Biochemist: What surface does this minibinder cover on its target, a helix-turn-helix domain-containing protein from Mesomycoplasma hyorhinis?

The target is: MKYSLEFKLECVKKYKKGIEIKKPDFAKTSQKNFLNQVNFWEKIYDKLGVEGLKKKPRNKKWTINQRLNIVKRFLAVEPIVKISLENNLNPSQISFWAKKYLESGISGLELNKGRPIMK

The 77-residue starting binder is: SNDDAFIDKPIGLIEQAYRLIRRKLKKGSPLARKLRKVYRKIRRVYRRWKQGKEPLDIDELRRLMSEFVEYVMEANQ

This is the structural model for those sequences.
């Protein structure tokens, strides 16, 4: 994510107090979607503390079977925040995998960021 | 509300999926009929809960969602 840890913490603090939070000018999302992100940061913070808000390594690899298991839990109406916290995985990524799975089945989970999956 | 978001998101996705997968199925085929039937049940459960007319039977919703996904995967074969 493009937000610093300090910025996330300040947003969570303001959110808990009911203080208005304006999205930063560089954010391309709507104000509403930004506030949804802040709400998610608060839930992460309440469960995992500061460690939950820290930037994670971008090279974590998910096997197709792991993606499938996560998607099946989500589509069986397991709470996405729970799945997200247990796996340290953004809800938007879970939603994206689920969309691809519904559109194309297992092959929809193979294509990720232009890198060939097949050997 | 935010408490309801975990139900709204997967329902929204299967709505999109239903619209797309219907176009792949022969009209009136057994699979098309099964898919339509389960989808209509999901929509009814969801709508009546959102309108406050019935409490959410989460176990029934989960069964229907799993059935829907199975039919979609069959259609994608």
């Amino acid at each position: 994510m493009k937000y610093s840890l300090e910025f996330k913490l300040e947003c969570v603090k303001k959110y808990k107090k009911g203080i208005e939070i304006k999205k930063p000018d560089f954010a391309k999302t709507s104000q509403k979607n930004f506030l949804n992100q802040v709400n998610f940061w608060e839930k992460i913070y309440d469960k995992l503390g500061v460690e939950g808000l820290k930037k994670k390594p971008r090279n974590k690899k998910w096997t197709i079977n792991q993606r499938l298991n996560i998607v099946k839990r989500f589509l069986a109406v397991e709470p996405i925040v729970k799945i997200s916290l247990e796996n340290n995985l953004n809800p938007s990524q879970i939603s994206f995998w689920a969309k691809k799975y519904l559109e194309s089945g297992i092959s929809g989970l193979e294509l990720n960021k232009g890198r060939p999956i097949m050997k | 509300s935010n408490d309801d978001a975990f139900i709204d998101k997967p329902i929204g996705l299967i709505e999109q999926a239903y619209r797309l997968i219907r176009r792949k199925l022969k009209k009136g085929s057994p699979l098309a009929r099964k898919l339509r039937k389960v989808y209509r049940k999901i929509r009814r459960v969801y709508r009546r809960w959102k309108q406050g007319k019935e409490p959410l039977d989460i176990d029934e919703l989960r069964r229907l969602m799993s059935e829907f996904v199975e039919y979609v995967m069959e259609a994608n074969q």

Structural biologist: It covers a largely hydrophobic patch formed by two stretches of the target, Phe74 to Ile80 and Tyr101 to Gly105. The binder's first and third helices lie across both. Every structure and every verdict on binding here comes from computation, with nothing measured. Each candidate is compared with the template, the best design so far, from which it is made.

Biochemist: What does Ser66Tyr do in the binder?

Structural biologist: Predicted binding is essentially unchanged. Ser66, on the third helix, has no consistent partner, while tyrosine reaches the target's Ala76. The extra contact brings no clear benefit, so the change is left behind.

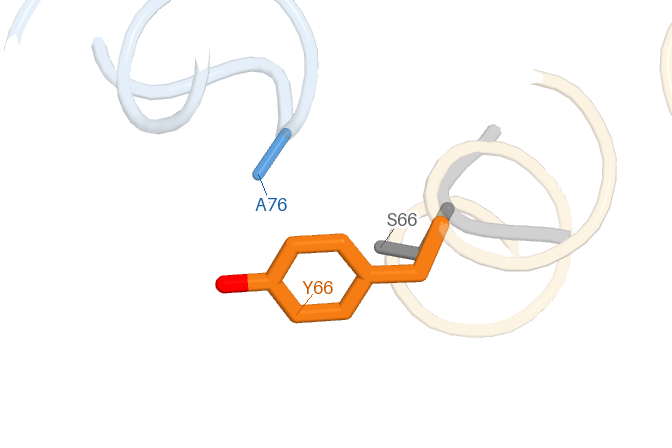
Ser66Tyr beside target Ala76, with the old side chain gray, the new one orange and target residues blue. Here and below, any dashes link polar atoms that lie close in one sampled model; the text follows the consensus of the predictions, so the two can differ.

Biochemist: And Leu20Ile/Arg62Lys/Val72Arg?

Structural biologist: It is predicted to bind about as well, but in a different pose. Binder position 20 moves from the target's Glu103 to Val77, and position 62 does the reverse. Position 72 leaves target Leu102 and hydrogen-bonds to the backbone of Phe74 and Glu78. The template stays.

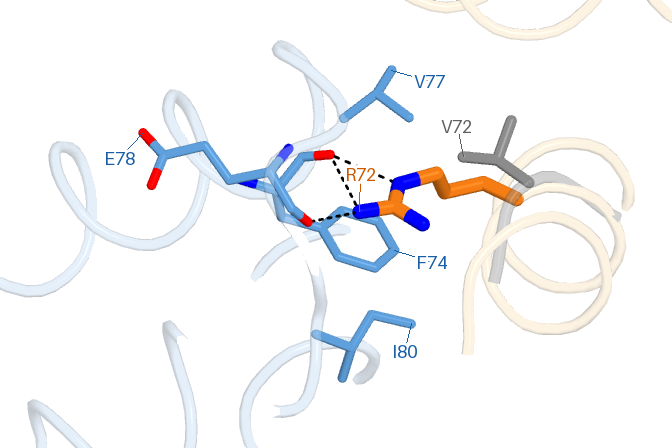
Val72Arg with target Phe74, Val77, Glu78 and Ile80, the old binder overlaid on the new pose.

Biochemist: How does Leu13Tyr fare?

Structural biologist: It is predicted to diminish binding sharply. Leu13, on the first helix, rests against the target's Phe74, and with tyrosine no reliable arrangement emerges. The larger, more polar ring probably fits this space poorly.

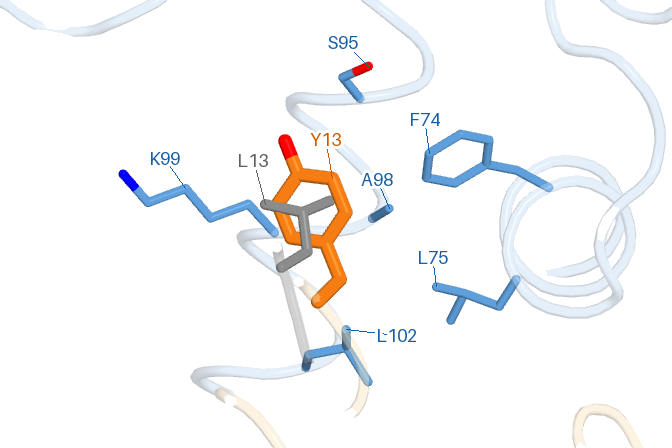
Leu13Tyr among target Phe74, Leu75, Ala98 and Leu102.

Biochemist: What about Gln16Met?

Structural biologist: Predicted binding holds steady. This first-helix glutamine only grazes the target's Lys99. Methionine settles against it, plausibly along the lysine's hydrocarbon stem, without earning a place in the template.

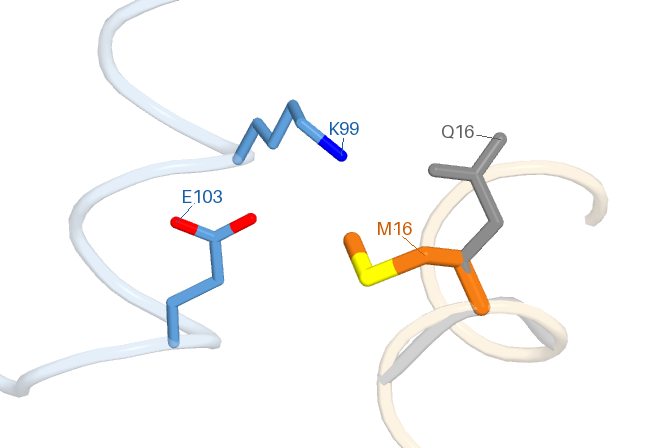
Gln16Met near target Lys99 and Glu103.

Biochemist: And Lys9Phe/Ala17Phe/Val69Ala?

Structural biologist: That candidate is predicted to bind far worse and has no dependable pose. In the template, Lys9 meets target Phe74 and Ile80, Ala17 meets Leu102, and Val69 meets Leu75. Two new rings could crowd the first helix's face while alanine leaves a gap on the third, but no single change can be blamed.

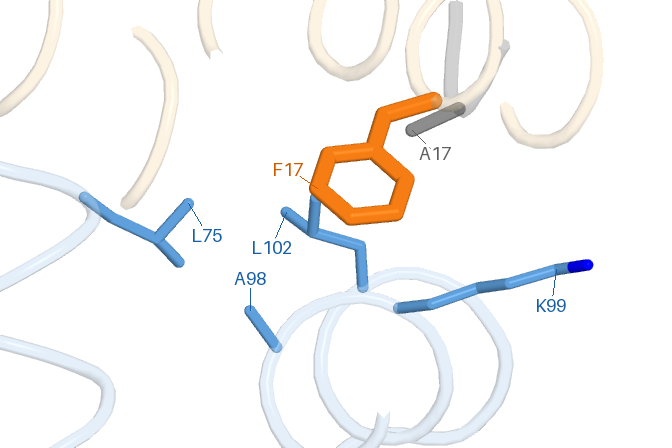
Ala17Phe with target Leu75, Ala98, Lys99 and Leu102, the variant overlaid on the earlier pose.

Biochemist: What happens with Asn2Gln?

Structural biologist: There is no real shift in predicted binding. This loop residue lies outside the main patch, brushing target Asn39 before the change and Lys43 afterward.

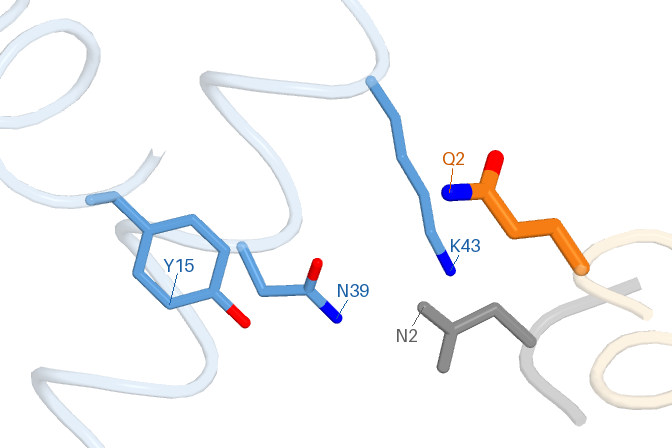
Asn2Gln near target Tyr15, Asn39 and Lys43.

Biochemist: And with Met65Leu?

Structural biologist: Predicted binding stays level. Methionine on the third helix lies against target Val77, whereas the shorter, branched leucine only skims Leu75 and Val77. Neighbouring contacts loosen too, though binder Pro10 now reaches Val77, perhaps compensating.

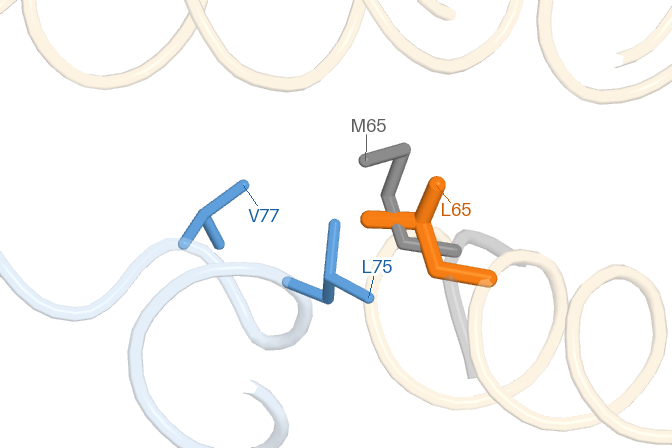
Met65Leu beside target Leu75 and Val77.

Biochemist: What does Phe6Tyr give?

Structural biologist: Much the same predicted binding. Either ring, early in the first helix, covers the target's Val77 and Pro79, so the added hydroxyl seems to matter little.

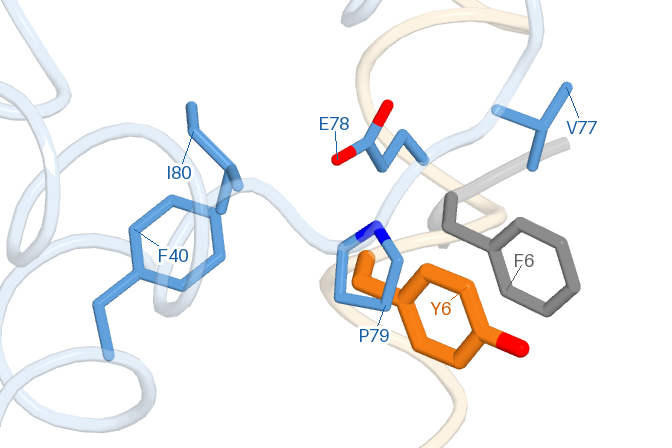
Phe6Tyr with target Val77, Glu78 and Pro79.

Biochemist: How about Met73Ile?

Structural biologist: Predicted binding is effectively unaltered. Met73, on the third helix, contacts target Tyr101 and Gly105. Isoleucine keeps only Tyr101, suggesting that the glycine contact is dispensable.

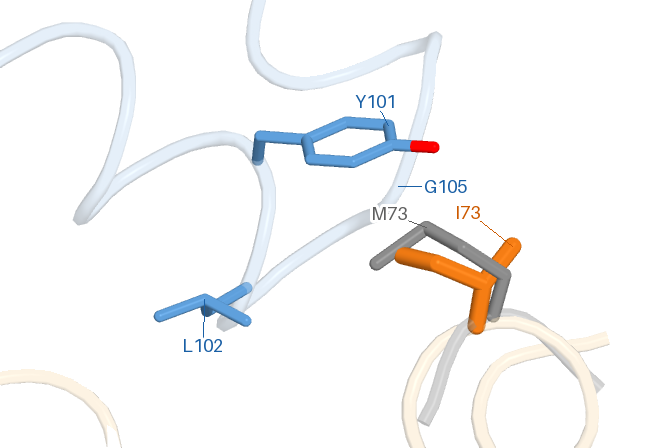
Met73Ile near target Tyr101, Leu102 and Gly105.

Biochemist: And Met73Trp?

Structural biologist: Predicted binding is greatly reduced. Tryptophan retains target Tyr101 and Gly105, and binder Val69 also gains Tyr101, so the contacts don't explain the loss. The bulky double ring may be hard to accommodate.

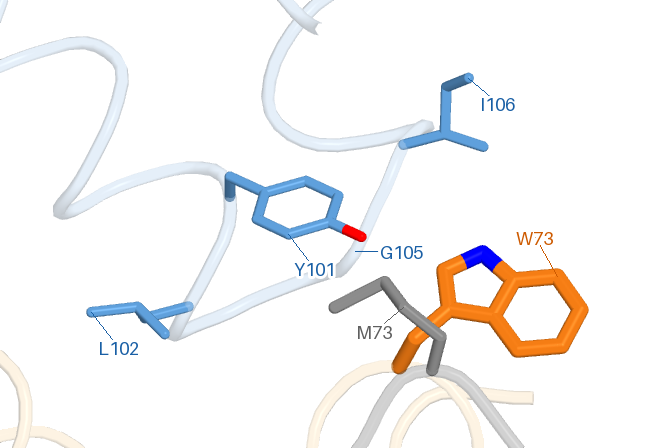
Met73Trp with target Tyr101, Leu102, Gly105 and Ile106.

Biochemist: What comes of Val72Arg/Met73Phe/Asn76Val?

Structural biologist: It is predicted to bind worse. Arg72 hydrogen-bonds to the target backbone at Leu102 and Glu103, and Phe73 lies against target Leu68, Tyr101 and Ile106. However, valine's side chain cannot replace Asn76's hydrogen bond to the Leu102 backbone. Farther away, binder Phe6 loses target Pro79, and binder Arg62 loses its bond to Ala76. These losses may outweigh the gains.

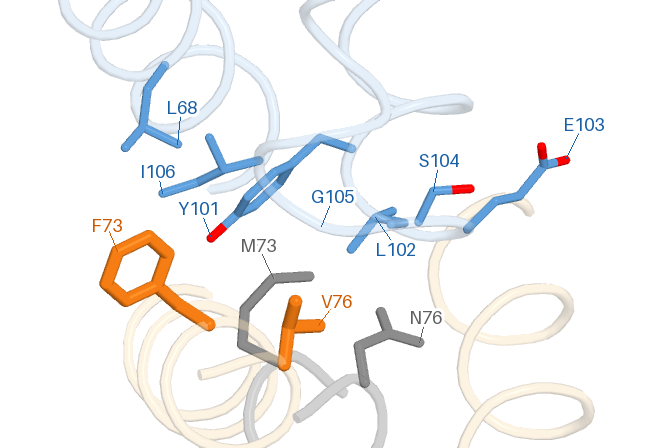
Met73Phe/Asn76Val with target Leu68, Tyr101, Leu102, Gly105 and Ile106.

Biochemist: What about Gln16Asn?

Structural biologist: Predicted binding is about the same. The shorter amide gives up a faint contact with target Lys99. Together with the methionine result, that suggests little depends on this position.

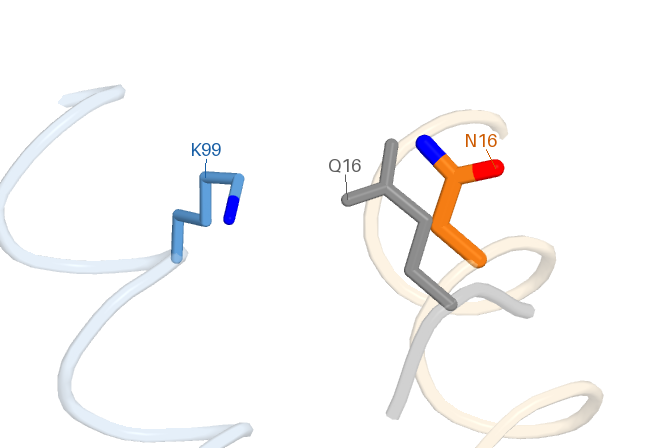
Gln16Asn near target Lys99.

Biochemist: And Asn2Glu?

Structural biologist: It leaves predicted binding where it is. The glancing contact with target Asn39 disappears, and the new negative charge finds no lasting partner.

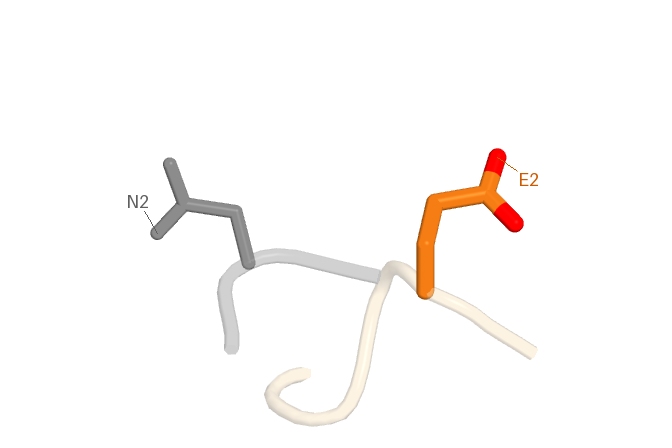
Asn2Glu, the old binder overlaid on the new pose, with no target residue close enough to draw.

Biochemist: How does Val72Ile do?

Structural biologist: It is predicted to bind comparably. Both branched hydrophobic side chains sit against target Leu102, and the extra carbon finds no new partner. The template is still the starting design.

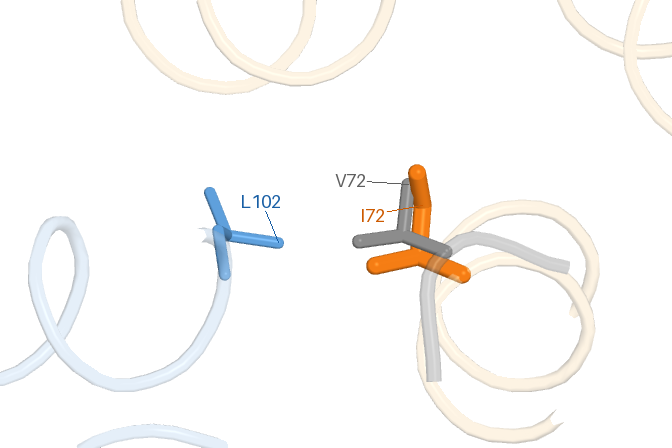
Val72Ile beside target Leu102.

Biochemist: And Leu13Val?

Structural biologist: This change is predicted to boost binding. Valine keeps target Phe74 and adds Ala98, while binder Met65 gains target Leu75. A smaller side chain may let the helix sit closer, which also fits the loss with tyrosine. This candidate becomes the template.

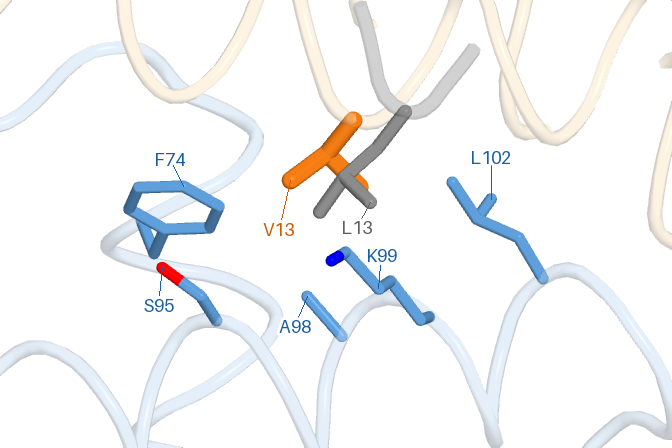
Leu13Val among target Phe74, Ser95, Ala98 and Lys99.

Biochemist: What does Lys9Gln/Lys24Ala/Arg62Lys do?

Structural biologist: Predicted binding is severely reduced, and the pose shifts. Binder position 9 loses target Phe74 and Ile80, and position 24, on the first helix, moves from the fringe of Glu103 to Val77. Arg62's hydrogen bonds to the target backbone at Ala76 and Val77 vanish, with lysine merely brushing Lys99 and Glu103. Arginine may help orient the binder, since both candidates replacing it change pose, but neither isolates it. The Leu13Val template stays.

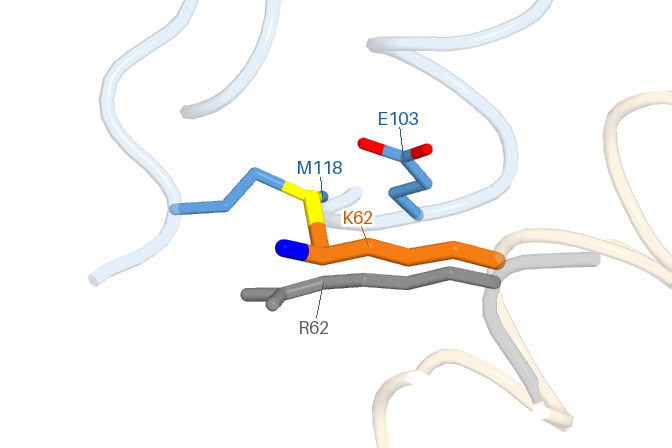
Arg62Lys with target Glu103 and Met118, the old binder overlaid on the new pose.

Biochemist: And Lys9Val/Leu20Val/Met73Glu?

Structural biologist: Predicted binding is improved, and all three changes enter the template. On the first helix, Val9 keeps target Phe74 but releases Ile80, and Val20 contacts Glu103 as leucine does. Glu73 gives up methionine's contacts with target Leu102 and Gly105, but stays against Tyr101, hydrogen-bonds to it and forms a salt bridge with target Lys72. Binder Val13, Gln16 and Ile21 also gain target Ser95, Lys99 and Leu102, respectively. Charge pairing and a snugger first helix are both plausible causes, and their shares cannot be separated.

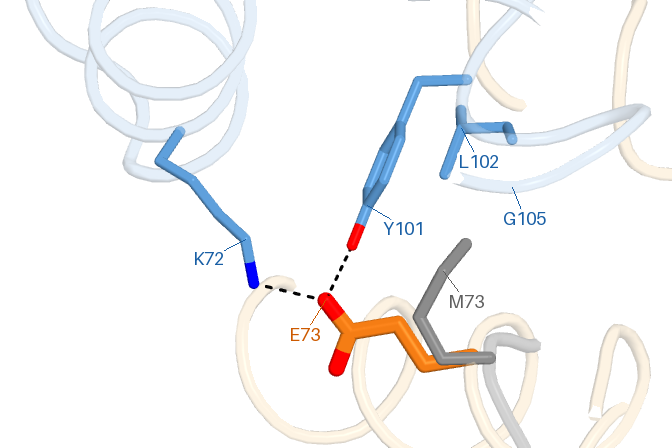
Met73Glu with target Lys72, Tyr101, Leu102 and Gly105.

Biochemist: Which design comes out best overall?

Structural biologist: The one carrying Lys9Val/Leu13Val/Leu20Val/Met73Glu. It is predicted to bind better than the starting design, with a confidently modelled interface.

Its sequence is: SNDDAFIDVPIGVIEQAYRVIRRKLKKGSPLARKLRKVYRKIRRVYRRWKQGKEPLDIDELRRLMSEFVEYVEEANQ

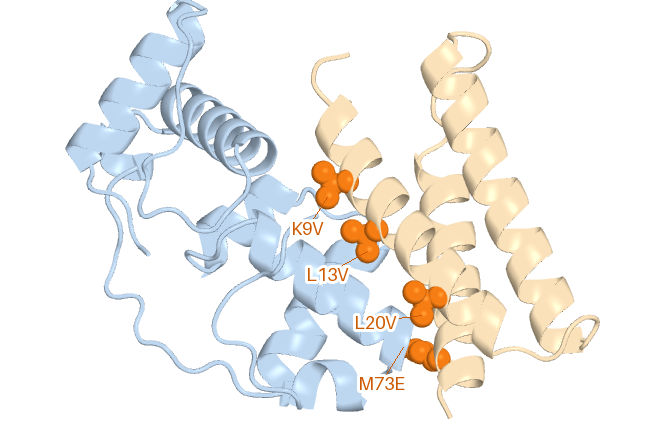
The whole final complex, with the target pale blue, the binder pale orange and the side chains of Lys9Val/Leu13Val/Leu20Val/Met73Glu as orange spheres.

Biochemist: So what does this target want from a binder?

Structural biologist: The predictions favor a compact hydrophobic face with polar anchors. Binder Val9, Pro10 and Val13 gather around target Phe74, with valine at 13 the only change that helps when tried alone. An aromatic ring at binder position 6 covers target Val77 and Pro79. Binder Met65 and Val69 meet target Leu75, while Ala17, Ile21, Phe68 and Val72 surround target Leu102.

Binder Lys24, Arg62 and Asn76 hydrogen-bond to the target backbone and seem worth keeping. Glutamate at 73 suits the target's Lys72 and Tyr101, though its support comes from a combined change. The predictions argue against tyrosine at 13 and tryptophan at 73, and suggest caution with other large rings in the middle of the interface. The changes tried at binder positions 2, 16 and 66 offer little, even when they add a contact.